# A nanobody against the N-terminal helix of a PrtN family protein

An exposed helix poses a problem of mixed chemistry: a partner must cover its nonpolar side chains while accommodating the amides and charges beside them. Here the helix lay near the N terminus of a pyocin activator PrtN family protein from Pseudomonadota, and the partner was a nanobody. All structures and effects on binding were a model's predictions, and none was measured.

Target sequence: MNTNFALLARFESPTINLKDVTEEFFGIRINTAMMKIKAKEFPVPTFKLMAEQRCPTFIKVEDLAAYIDKQHAEAKAEWQSVNGC

Starting nanobody: QVQLQESGGGLVQAGGSLRLSCAASGTTVSTNLVGWYRQAPGKEREFVATIFRNGSPHYADSVKGRFTISRDNAKNTVYLQMNSLKPEDTAVYYCAVAVDGSPSNSYWGQGTQVTVSS

Residues are numbered sequentially along each chain, without an antibody numbering scheme. The target's helix presented F5, A6, L8 and A9, flanked by N2 and N4 on one side and the E12–P14 loop on the other. The nanobody met it with all three CDR loops and framework residues Y37, F47 and W108. Each variant was compared with its parent, the best design up to that point.

## The helix face and adjoining loop

The first variant was V97I/S104E, in CDR3. Binder V97 had only grazed target F5, and S104 had made no lasting contact. The pair was predicted to benefit binding and was carried forward. I97 still only grazed F5 and E104 stayed clear of the target, so the contacts did not explain the gain.

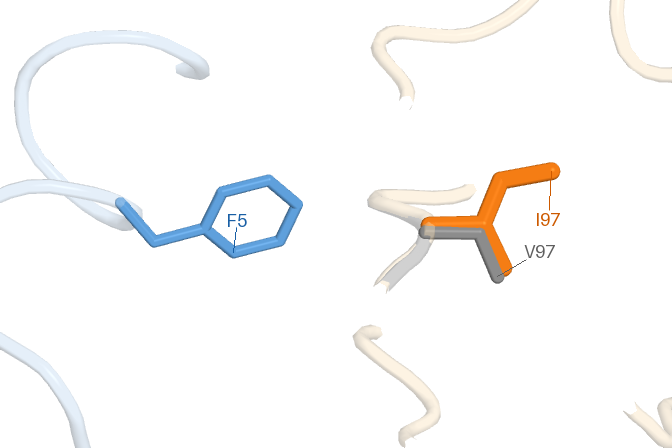
V97I near target F5, with the old side chain gray, the new one orange and target residues blue. Throughout, dashed lines are the polar contacts of just the one model drawn; the text follows the consensus of the predictions, so the two can differ.

In L33H/I97V/S102N, the main contact residue changed was CDR1's L33, which had rested on target F5, L8 and A9; I97 had brushed F5, and S102 had no steady partner. The variant performed far worse than the parent in the prediction, yielding no reliable pose. A polar imidazole may have suited that nonpolar patch poorly, although the changes were not separated.

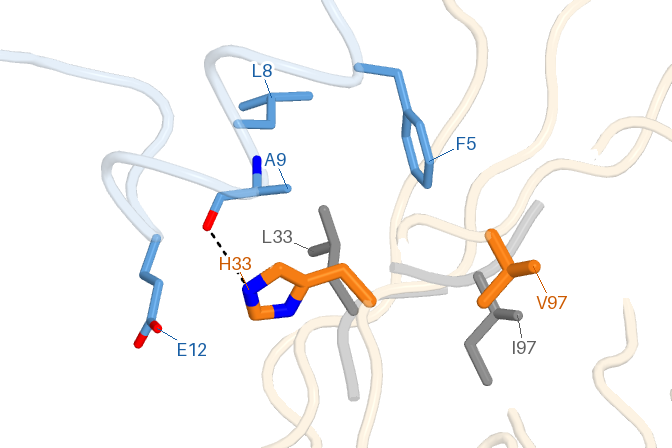
L33H and I97V with target F5, L8, A9 and E12.

F52I/A96S altered two packing sites: binder F52 in CDR2 had spanned target L8, E12, S13 and P14, and A96 in CDR3 had touched F5. With these changes, predicted binding was much poorer, and the complex could not be modelled confidently. Either losing a broad ring or placing a hydroxyl beside F5 could have been responsible.

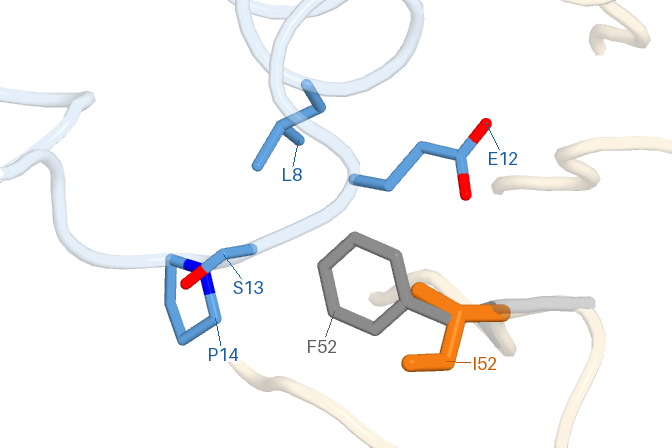
F52I, overlaid on the parent's pose, with target L8, E12, S13 and P14.

## The N terminus and the surroundings of F5

S106Q lengthened a CDR3 residue that had lain against target F5. Predicted engagement was enhanced, and this variant became the parent. Q106 kept the F5 contact, reached M1 and hydrogen-bonded to the backbone of N2, probably because glutamine carries its polar group farther out. These gains apparently outweighed the loss of binder F47's contact with N4, T50's with L8 and H58's hydrogen bond to E62.

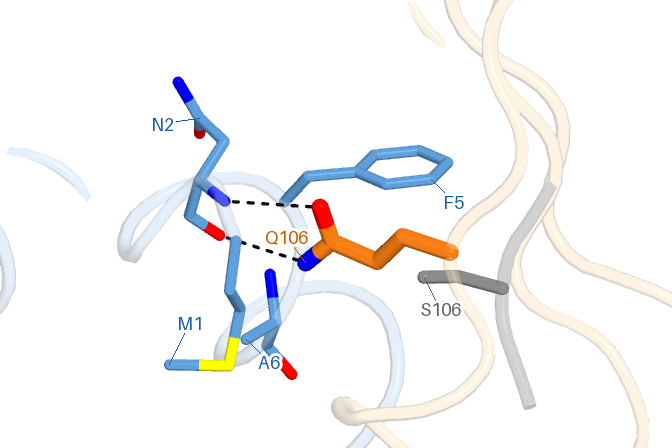
S106Q with target M1, N2, F5 and A6.

G35E/I97V/Q106N shortened that glutamine, which had touched target M1, N2 and F5, and replaced two residues that had skimmed F5, CDR1's G35 and I97. The combination was predicted to be highly detrimental, and no dependable pose emerged. A carboxylate near F5 and a shorter amide were both plausible liabilities.

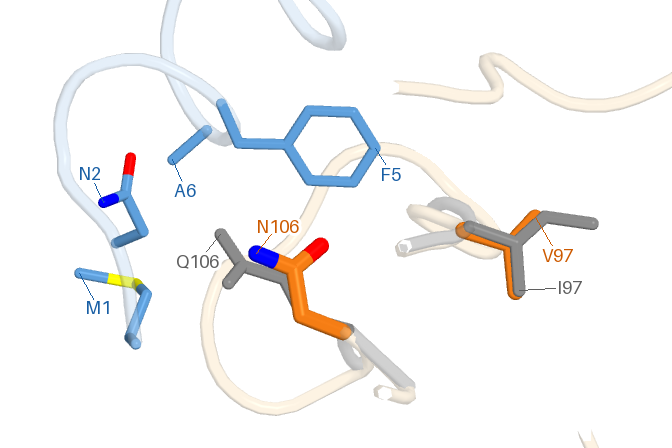
Q106N and I97V, overlaid on the parent's pose, with target M1, N2, F5 and A6.

A96L enlarged the binder alanine lying against target F5. The variant was computed to perform on par with the parent, which was retained. L96 still met F5, while its neighbours traded contacts. Binder Y37 gained a hydrogen bond to N2 and lost one to the F5 backbone, P103 reached M1, and Q106 and W108 lost touch with F5 and N2, respectively. The added bulk seemed to rearrange the interface without net benefit.

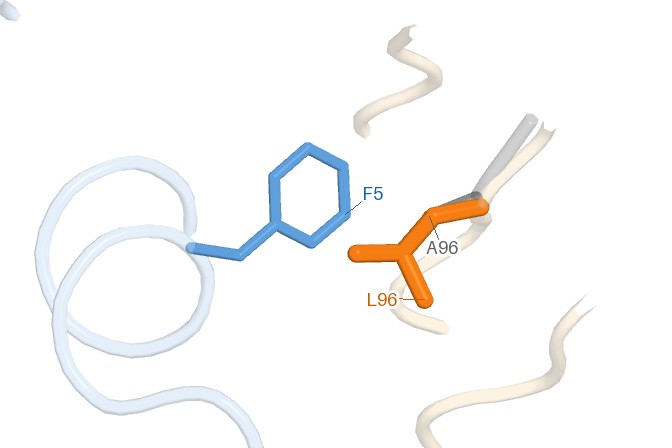
A96L against target F5.

G35D changed only the binder glycine at the margin of target F5. Binding was predicted to be much poorer, with no trustworthy pose. Glycine leaves space that any side chain must fill, and an aspartate there may have crowded the interface or buried an unpaired charge.

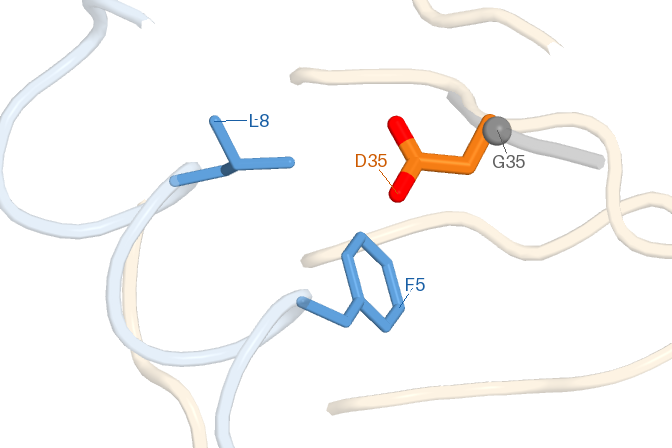
G35D near target F5 and L8.

## CDR2 and CDR1 from F5 to P14

F52Y added a hydroxyl to the binder ring that had covered target L8, E12, S13 and P14. Modelled engagement was impaired. Y52 kept E12 and S13 but lost L8 and P14, the two nonpolar partners, suggesting that the ring had shifted to accommodate its hydroxyl.

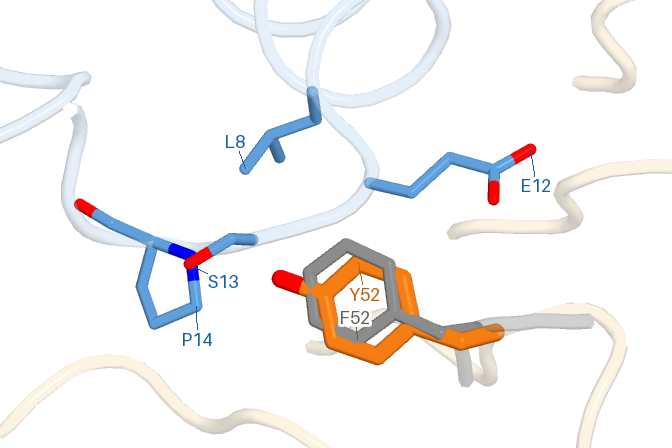
F52Y with target L8, E12, S13 and P14.

H58W enlarged a CDR2 ring that had rested on target P14. The predicted effect was neutral, and the parent was kept. W58 also rested on P14 and found no further partner, so its extra surface probably went unused.

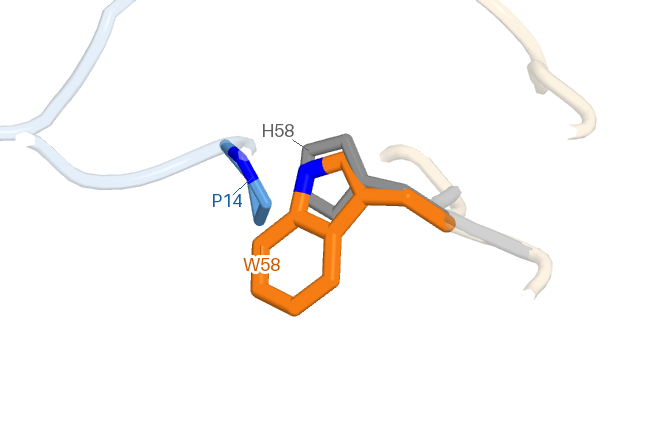
H58W beside target P14.

L33M/I97P replaced the binder leucine on target F5, L8 and A9 and the isoleucine just touching F5. In the model, the variant performed far worse than the parent and had no convincing pose. Flexible methionine may have fitted less well, or proline may have distorted the base of CDR3.

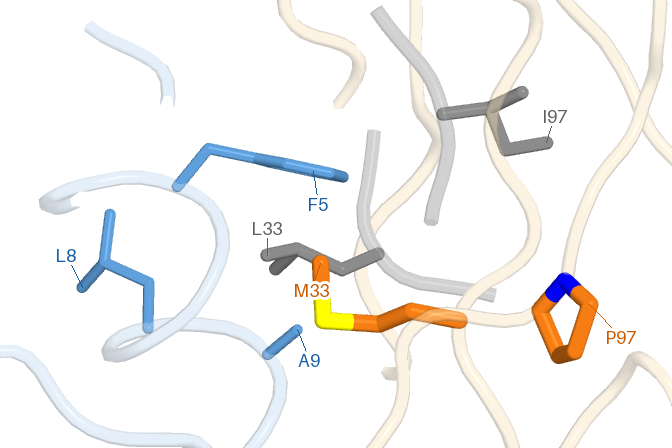
L33M and I97P with target F5, L8 and A9.

G35S/F52H changed the binder glycine bordering target F5 and the ring spanning L8 and the E12–P14 loop. Much poorer binding was predicted, and the placement of the nanobody became uncertain. Both changes brought polar atoms toward nonpolar surface, but their contributions could not be told apart.

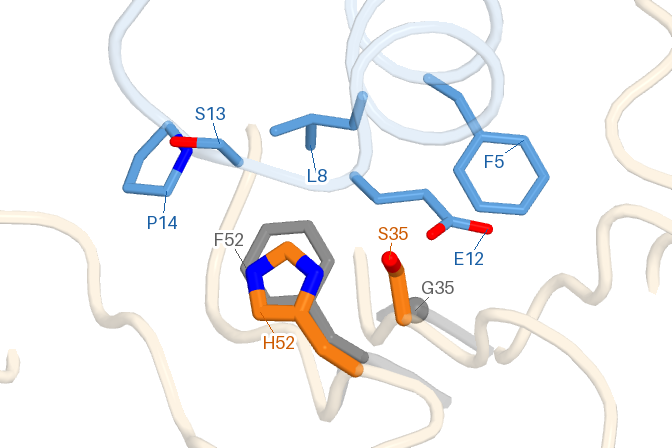
F52H and G35S with target F5, L8, E12, S13 and P14.

## CDR3 and the helix end around A9 and E12

I97V/G101Y/P103M lay wholly in CDR3, where I97 had grazed target F5, G101 had grazed A9, and P103 had rested on A6. Engagement was predicted to be enhanced, and all three changes were carried forward. Y101 lay against A9 and E12, and M103 covered A6 and R10, while V97 remained marginal and binder F52 lost its L8 contact. The two larger side chains probably helped by covering more of the target.

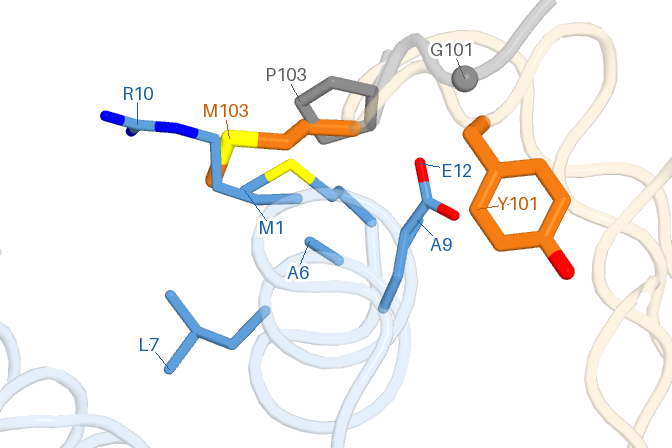
P103M and G101Y with target A6, A9, R10 and E12 among the surrounding residues.

F52R/A98L replaced the binder ring on target E12, S13 and P14 and a CDR3 alanine against F5. The pair was predicted to be strongly detrimental, leaving no credible pose. Although arginine could in principle pair with E12, it may have packed poorly, or leucine may have crowded F5.

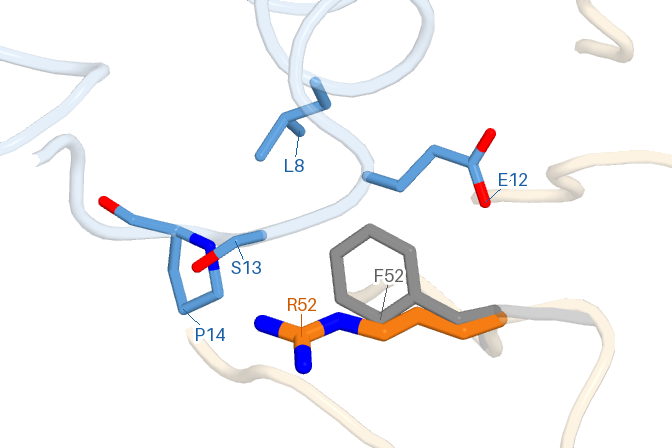
F52R, overlaid on the parent's pose, with target L8, E12, S13 and P14.

Y101S removed the binder ring covering target A9 and E12. The variant's predicted performance was worse than the parent's. S101 hydrogen-bonded to the A9 backbone, binder F52 regained L8, and a like-charge approach between binder D61 and target E62 disappeared. None of this apparently repaid the lost packing, which supported a real contribution from tyrosine.

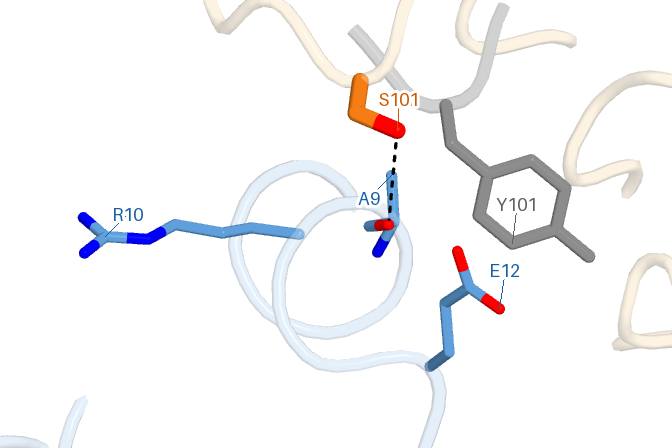
Y101S with target A9, R10 and E12.

L33I exchanged the binder leucine on target F5, L8 and A9 for its isomer. Binding was computed to be poorer. I33 kept all three partners and binder F52 regained L8, but Y101 lost A9. Branching closer to the backbone may have disturbed the fit among these neighbours.

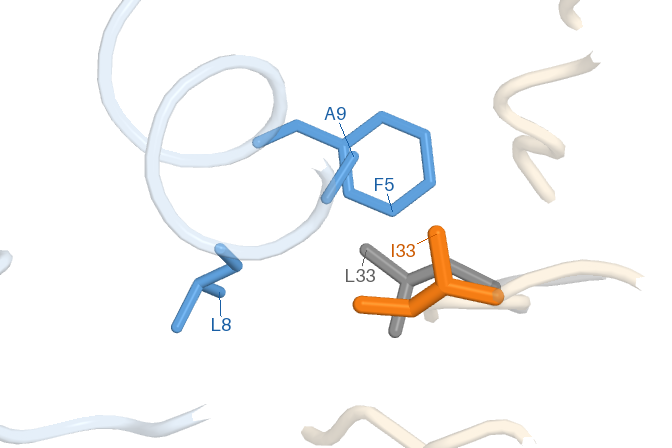
L33I against target F5, L8 and A9.

R53I replaced the CDR2 arginine that had formed a salt bridge with target E12. Predicted engagement was severely impaired. I53 scarcely reached E12, and although binder F52 recovered L8 and D61 was no longer close to target E62, the lost charge pair probably dominated.

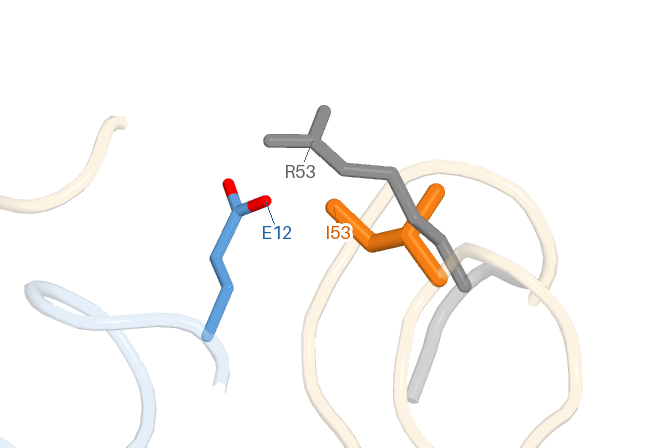
R53I near target E12.

## What the site asks of a binder

The best design overall carried G101Y/P103M/S104E/S106Q, with position 97 back at valine. It was predicted to bind far better than the starting nanobody, through a confidently modelled interface.

Final nanobody: QVQLQESGGGLVQAGGSLRLSCAASGTTVSTNLVGWYRQAPGKEREFVATIFRNGSPHYADSVKGRFTISRDNAKNTVYLQMNSLKPEDTAVYYCAVAVDYSMENQYWGQGTQVTVSS

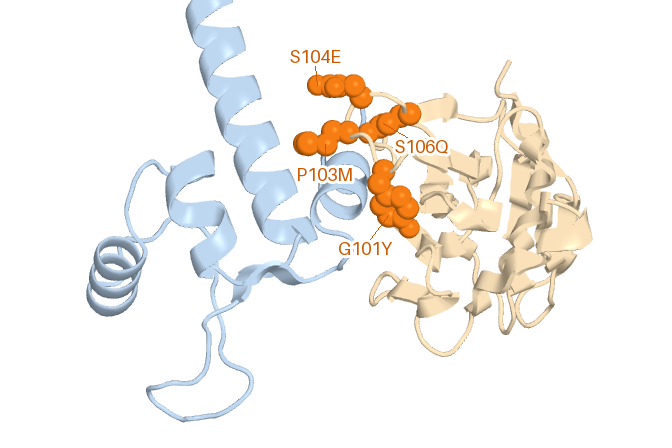
The final complex, with the target pale blue, the binder pale orange and side chains differing from the start as orange spheres.

The predictions favored a close nonpolar fit around target F5, L8 and A9. Binder L33 was preferred even to its isomer, with Y37, F47, A96 and A98 completing the surface and Y37 adding hydrogen bonds. At the adjoining loop, they favored phenylalanine over tyrosine at binder position 52, and a positive R53 opposite target E12.

At the edges, they favored side chains with reach: Q106 to the target's N terminus, Y101 over A9 and E12, and possibly M103 over A6 and R10, though neither it nor E104 was tested alone. Extra bulk at binder positions 58 and 96 brought no predicted gain. The changes to avoid were removing the salt bridge, shrinking Y101, and replacing L33, F52 or G35. Every variant that replaced one of those last three was predicted to bind worse, although only L33I, F52Y and G35D isolated the effect.